The target was a protein from Alkalilimnicola ehrlichii containing a GreA/GreB transcription elongation factor C-terminal domain. Its binding site combined β-strands with neighbouring loops and helical residues, and the binder was an 83-residue helical minibinder. All structures and effects described here are computed predictions, with no experimental testing behind them.

Target sequence: MSSSDVERLRPLLSVIERRNGGFKKAHLAALAGKLSVCREVSATAVPADIVTMNSLVAVQNLDSGEVYEFRLVFPGGYDAYGAYISVFSQLGSVLIGSKLGSVVALKSPKLQRLKVQEIRFQPEASGRFDL

Starting binder: MEKIDDPAEQERAIREGRALLAEPEVYGERDIEARMDRLHGLRVRLRRQRRLTPEGRRTKERLRRAMTFYLVRQLRLAEARNN

Co-folded model of the target and the binder:
């Protein structure tokens, strides 16, 4: 994961942990674990096939064949039609740092297997290091 | 998936899709799930067509956007329940 993304995510997760006396949601605990052990690289060295913050990603539900397209955003993100998923949502937390072609699982409200089908926009690959 | 070329079925799916998209928003978890099932069904009916008219393509895309909208709402409700 890029150092820039980790540096922004870690403090936000710390605030959530402190406010609640720990992580009550399993996916946030898992995200915190991922951030604690991930390999950090500079934004210029991030592979183009890795989902990063502000990436525009298409995922395919492998059971239904449906494709969802959204941008992965920091908390407080936009909630208009078809636009944004928070990195602290169940889906966003498993997508950050995921490789193109990988399959992730959503457990709630029902089990869904989603494949990272396409990264349509990755800020780092497009030279956008200001996002 | 078996592809078909059935213009009359395509017209029916378009009309039903537009009607579903015009229905009021739903907010409860069970209603969202039911809405997403109906949206998916119409997208499947359009995906089965070998060729889509411009209206068919637009309707399929609008249904996709509605699916993403309800996925986001569904995830937010699941998060609120676990807080």
């Amino acid at each position: 994961m890029s150092s820039s993304d980790v540096e922004r995510l870690r403090p936000l997760l710390s605030v959530i942990e402190r406010r609640n006396g720990g992580f009550k949601k399993a996916h946030l605990a898992a995200l915190a674990g991922k951030l604690s052990v991930c390999r950090e690289v500079s934004a210029t060295a991030v592979p183009a096939d890795i989902v990063t913050m502000n990436s525009l990603v298409a995922v395919q539900n492998l059971d239904s064949g449906e494709v969802y397209e959204f941008r992965l955003v920091f908390p407080g993100g936009y909630d208009a039609y078809g636009a944004y998923i928070s990195v602290f949502s169940q889906l966003g937390s498993v997508l950050i740092g995921s490789k193109l072609g990988s399959v992730v699982a959503l457990k709630s409200p029902k089990l869904q297997r989603l494949k990272v089908q396409e990264i349509r926009f990755q800020p780092e690959a497009s030279g956008r290091f200001d996002l | 998936m078996e592809k078909i070329d059935d213009p009359a079925e395509q017209e029916r799916a378009i009309r039903e899709g537009r009607a579903l998209l015009a229905e009021p928003e739903v907010y409860g978890e069970r209603d969202i799930e039911a809405r997403m099932d109906r949206l998916h069904g119409l997208r499947v009916r359009l995906r089965r067509q070998r060729r889509l008219t411009p209206e068919g393509r637009r309707t399929k895309e609008r249904l996709r956007r509605a699916m993403t909208f309800y996925l986001v709402r569904q995830l937010r409700l699941a998060e609120a329940r676990n807080n």

At the start, binder helix 2 met a polar patch on the target: H40 and R43 engaged the target's E66, and R47 hydrogen-bonded to the backbone of its G65. Along binder helix 3, R64 formed a salt bridge with target E69, M67 and L71 lay against target Y68, V72 against I85, and L75 against L91. Near the binder's C-terminus, R76 paired with target D79, while E79 and N83 reached target K25. Each mutant was made from the best design so far, and all substitutions refer to the binder.

## Mutant 1: Y27F

For Y27F, the interface was predicted to bind about as well as before, so the starting design stayed. Neither ring made a steady target contact from this loop. Binder R76 lost its salt bridge to target D79, and binder E79 its hydrogen bond to target Q90, at no evident cost.

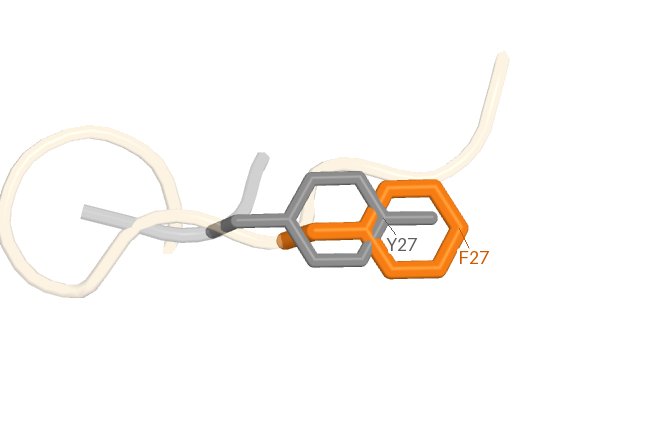
Y27F, with the old side chain in gray and the new in orange; target residues, blue in the close-ups, are too distant to appear here. Throughout, dashed lines are the polar contacts of just the one model drawn; a bond that most other predictions lack is treated as absent in the text.

## Mutant 2: N83Q

Predicted binding after N83Q was on par with the starting design, which was retained. The terminal asparagine had hydrogen-bonded to target K25, whereas the longer glutamine found no steady partner. That bond appeared dispensable, as did the salt bridge from binder R76, which vanished again.

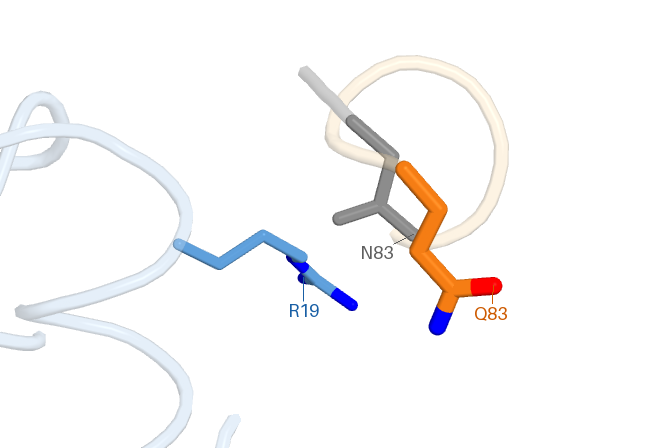
N83Q near target R19, with the old binder laid onto the new pose.

## Mutant 3: E79H

When E79H was introduced, the computed verdict was impaired binding, and it was dropped. The glutamate had rested on target S89 and hydrogen-bonded to the Q90 backbone, while its own backbone bonded to target K25. With histidine the binder could not be placed reliably, perhaps because a largely neutral ring suited this polar spot less than a carboxylate.

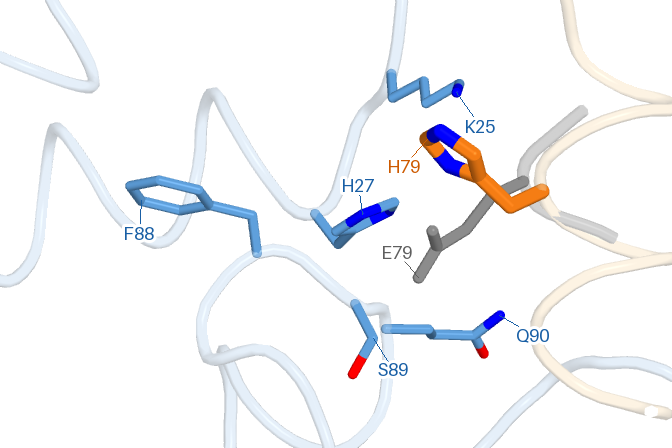
E79H among target K25, H27, F88, S89 and Q90.

## Mutant 4: L71D

The L71D mutant showed reduced binding in the model and was set aside. Leucine had lain against the ring of target Y68, and with aspartate no dependable complex emerged. Burying a charge against an aromatic surface costs hydration energy, a likely reason for the loss.

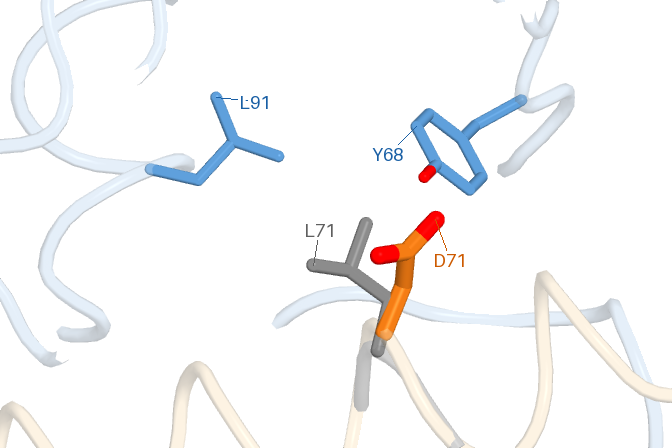
L71D laid onto the earlier pose, beside target Y68 and L91.

## Mutant 5: R57E

The predicted effect of R57E on binding was positive, and this became the best design so far. Neither residue at this helix 3 position touched the target steadily, and binder R76 lost its pairing with target D79, so the contacts did not explain the gain. A shift in the charge balance of this arginine-rich helix may have contributed.

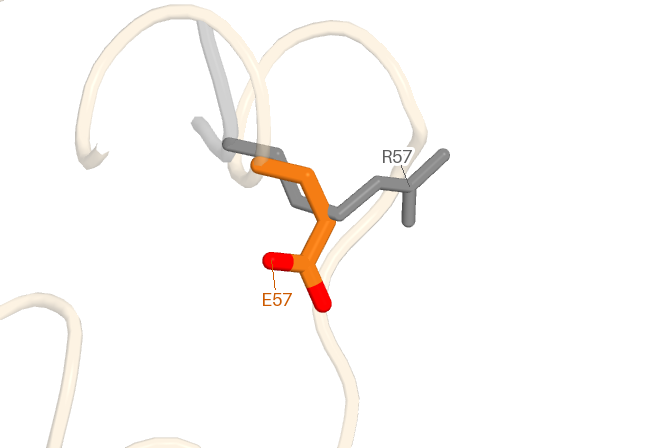
R57E, with no target residue close enough to draw.

## Mutant 6: M67A

For M67A, the modelled interface bound less well, so methionine stayed. It had spanned target E66 and Y68, while alanine reached only Y68. Contacts appeared elsewhere, from binder R43, R64 and A78 to target V67, E69 and S108 respectively, but apparently did not make up for the long side chain.

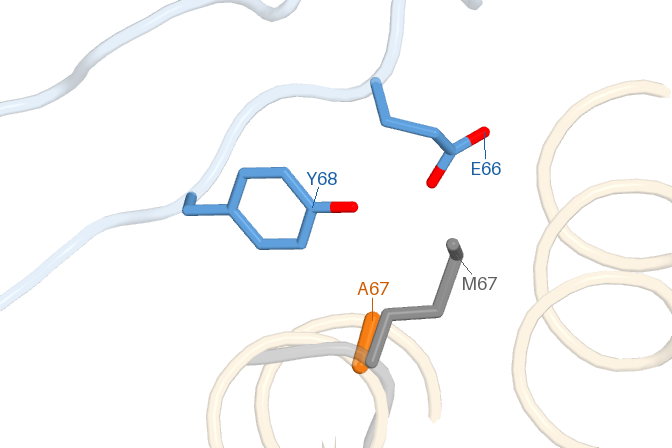
M67A beside target E66 and Y68.

## Mutant 7: G41V

Computed binding after G41V was worse than that of the best design so far, and glycine was kept. Neither residue had a steady target contact to account for this. A β-branched valine might have disturbed helix 2 next to binder H40.

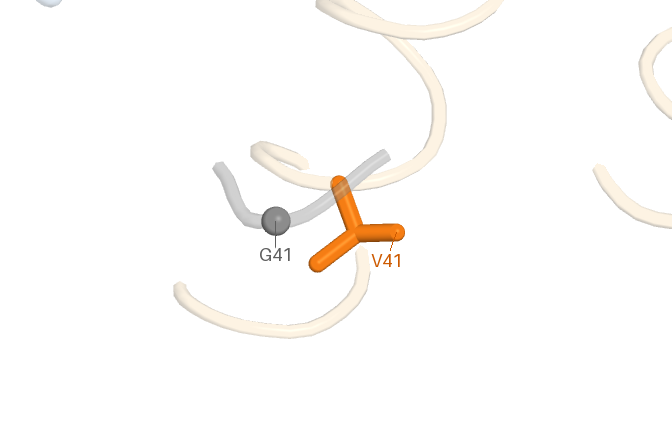
G41V, with no target residue in drawing range.

## Mutant 8: R76Q

With R76Q, the prediction was severely impaired binding, and the substitution was discarded. By now the arginine only grazed target Y78 and Y84, yet glutamine left the binder without a well-defined position. Such light contacts did not explain so large a loss, though arginine's reach or charge may have mattered.

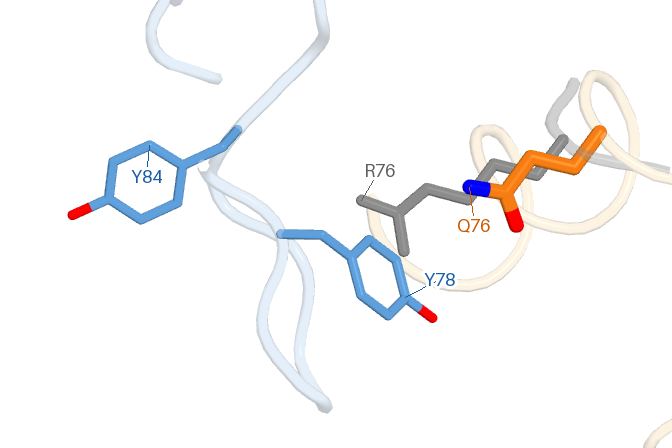
R76Q near target Y78 and Y84.

## Mutant 9: R47H

The R47H mutant showed greatly reduced predicted binding and was not kept. In the best design so far, this arginine formed a salt bridge with target E66; with histidine, the docking became uncertain. Shorter and mostly uncharged, histidine probably could not replace that pairing.

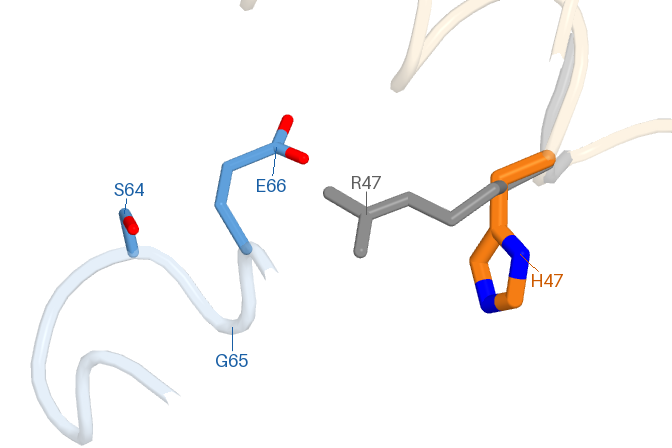
R47H laid onto the earlier pose, facing target S64, G65 and E66.

## Mutant 10: H40W

The computed effect of H40W was strongly negative, so histidine remained. It had fitted against target S64 and E66, hydrogen-bonding to the latter. Tryptophan gave no trustworthy arrangement, plausibly because the larger indole could not make that bond in the same space.

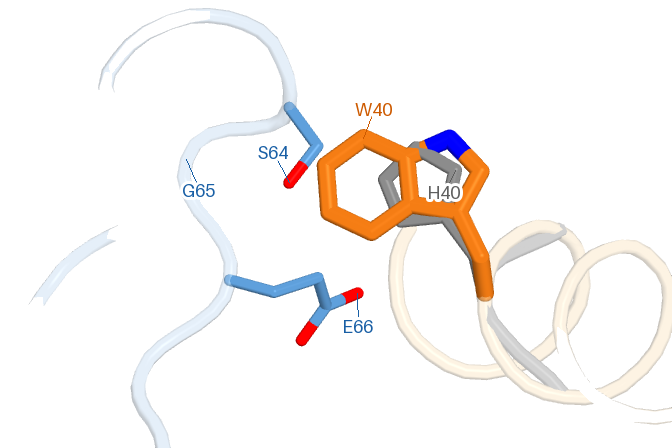
H40W superposed on the earlier pose, with target S64, G65 and E66.

## Mutant 11: R47Q

For R47Q, the interface was predicted to bind far worse, and arginine again stayed. Glutamine can donate hydrogen bonds but cannot form a salt bridge with target E66, and no convincing binding mode was found. Together with R47H, this suggested a need for a long, positive side chain.

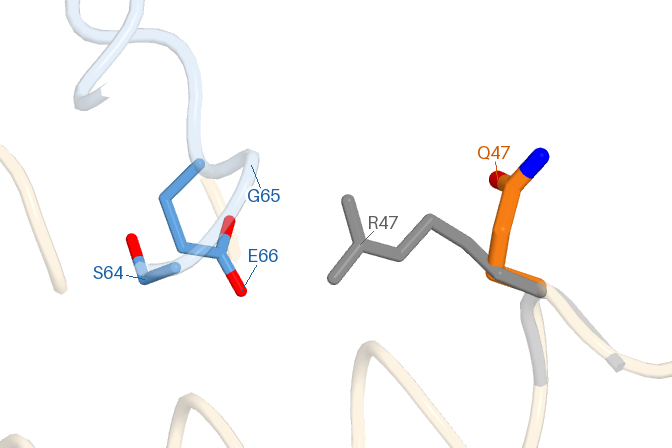
R47Q laid onto the earlier pose, facing target S64, G65 and E66.

## Mutant 12: L75M

Modelled binding after L75M fell far below that of the best design so far, which was retained. Leucine had nestled against target L91 and L106, whereas the methionine mutant had no reliable placement. Hydrophobicity alone seemed insufficient, and leucine's branched, less flexible shape may have been what fitted.

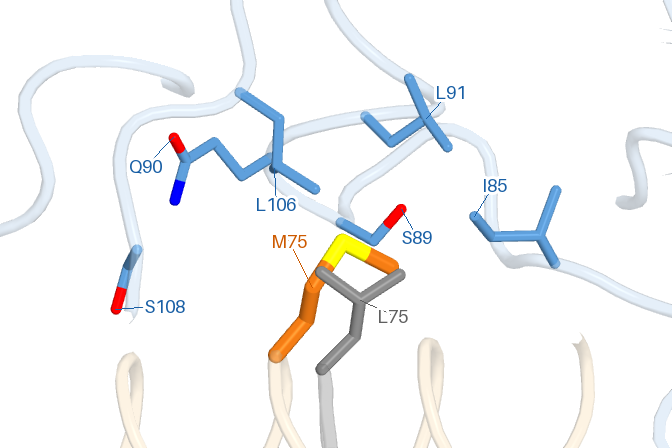
L75M among target I85, S89, Q90, L91, L106 and S108.

## Mutant 13: L71N

Introducing L71N brought a large predicted impairment, and it was dropped. Leucine's contact with target Y68 gave way to an ill-defined complex. Since neutral asparagine lost out as well as aspartate, the likelier trouble was a small polar group replacing a nonpolar one, rather than charge alone.

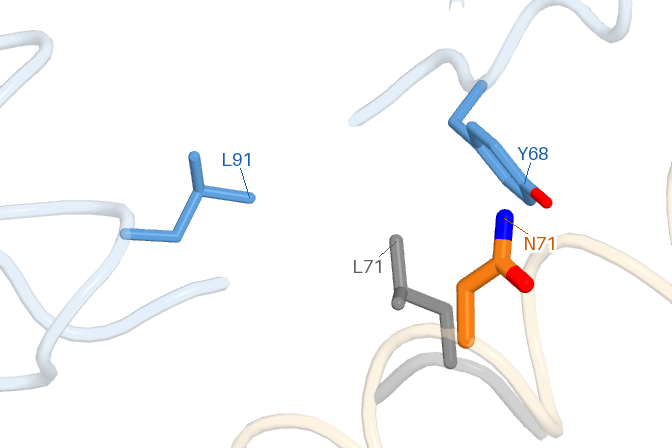
L71N superposed on the earlier pose, beside target Y68 and L91.

## Mutant 14: E79F

The E79F mutant showed much weaker computed binding, so glutamate was kept. It had still leaned on target S89, and phenylalanine left the binder's position unresolved. As with histidine, an aromatic ring seemed a poor replacement for a flexible acid.

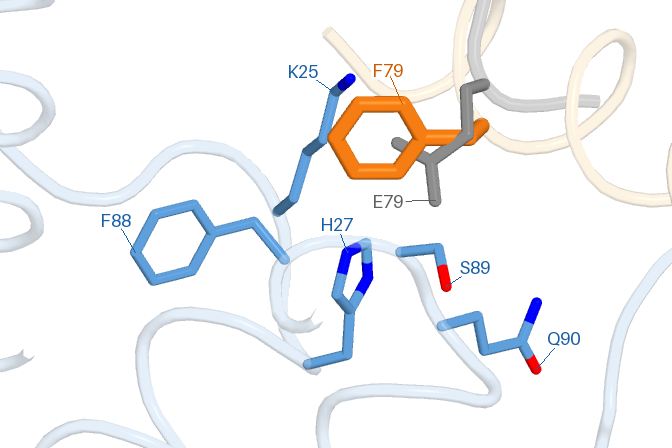
E79F laid onto the earlier pose, among target K25, H27, F88, S89 and Q90.

## Mutant 15: L71F

The predicted effect of L71F was strongly positive, and it joined R57E in the best design so far. Leucine had contacted only target Y68, while phenylalanine also reached L91 and L106. The ring probably filled this hydrophobic patch more completely, consistent with the losses from smaller, polar residues. Binder T68 and R76 also gained hydrogen bonds to the backbone of target E69 and Y84 respectively, suggesting a better-seated helix 3.

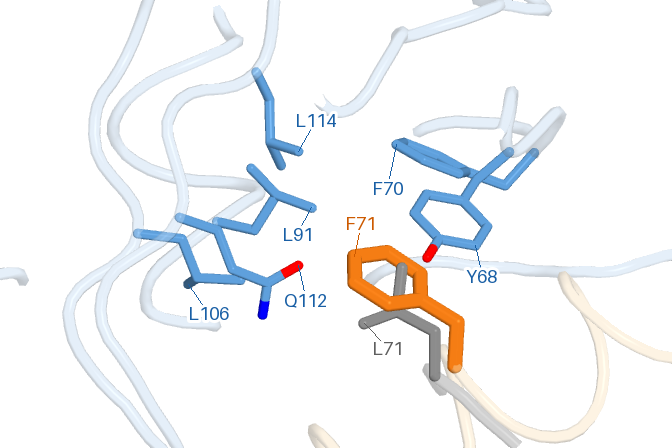
L71F among target Y68, F70, L91, L106, Q112 and L114.

## Mutant 16: D37E

For D37E, the modelled interface bound essentially no differently, and the substitution was not carried forward. Neither acid engaged the target steadily from this helix 2 position, so one extra methylene presumably had little to alter.

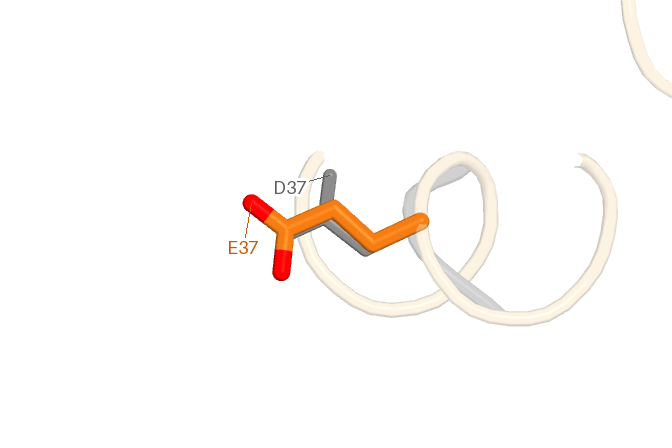
D37E, with no target residue near enough to show.

## Mutant 17: R43W

Predicted binding after R43W was far worse than that of the best design so far, and arginine was retained. It had lain against target E66 and formed a salt bridge with it, whereas tryptophan merely brushed target G65. Target Y68 also lost contact with binder M67 while gaining one with binder T68. The missing charge pair was the likeliest cause.

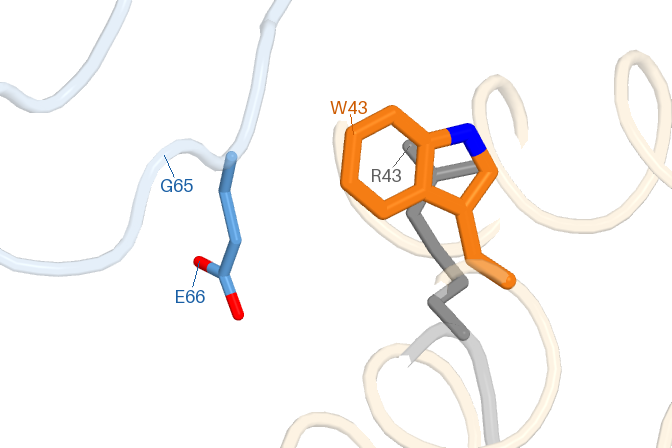
R43W beside target G65 and E66.

## Mutant 18: Y27F

When Y27F was introduced again, now alongside R57E/L71F, the computed verdict was no appreciable change, and tyrosine stayed. As before, neither ring had a lasting target contact, so the hydroxyl appeared unimportant to the interface.

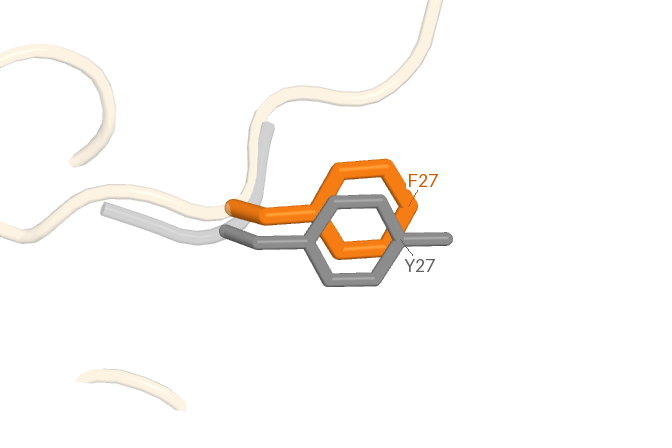
Y27F, with no target residue close enough to draw.

## Mutant 19: A34R

The A34R mutant showed roughly unchanged predicted binding and was not adopted. Neither alanine nor the much longer arginine found a steady partner on the target, which suggested that extra positive charge on helix 2 was of little use without one.

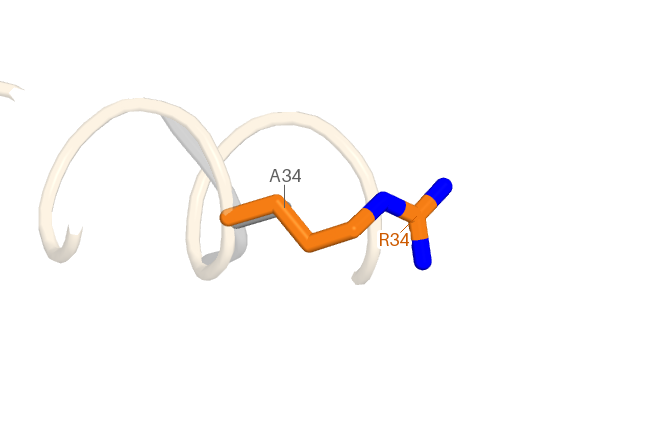
A34R, with no target residue in drawing range.

## The final design

The best design overall was R57E/L71F, predicted to bind far better than the start, with a confidently modelled interface.

Final binder: MEKIDDPAEQERAIREGRALLAEPEVYGERDIEARMDRLHGLRVRLRRQRRLTPEGERTKERLRRAMTFYFVRQLRLAEARNN

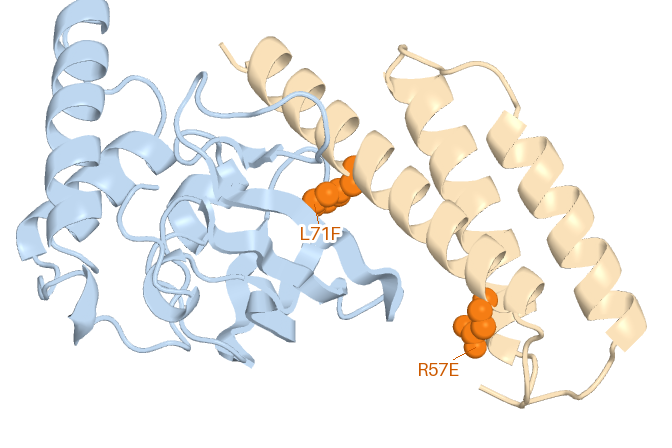
The final complex, with the target in pale blue, the binder in pale orange and the side chains changed by R57E/L71F as orange spheres.

## What this target wants from a binder

The predictions favored a closely fitted hydrophobic face on helix 3, covering target Y68, L91 and L106. On the binder, that meant phenylalanine at 71, leucine rather than methionine at 75, and a long nonpolar side chain such as methionine at 67. Binder V72 extended this face onto target I85, although it was never varied.

They also favored a polar clasp around target E66, made of a compact hydrogen-bonding histidine at binder position 40 and arginines at 43 and 47. Arginine at 76 and glutamate at 79 were preferred towards the binder's C-terminus. Glutamate at 57 and glycine at 41 were preferred too, for reasons the contacts did not reveal, while binder positions 27, 34, 37 and 83 tolerated the substitutions tried.

By these predictions, a binder should avoid small polar residues at 71, truncation at 67, aromatic rings at 79, a bulky ring at 40, and the loss of arginine at 43, 47 or 76.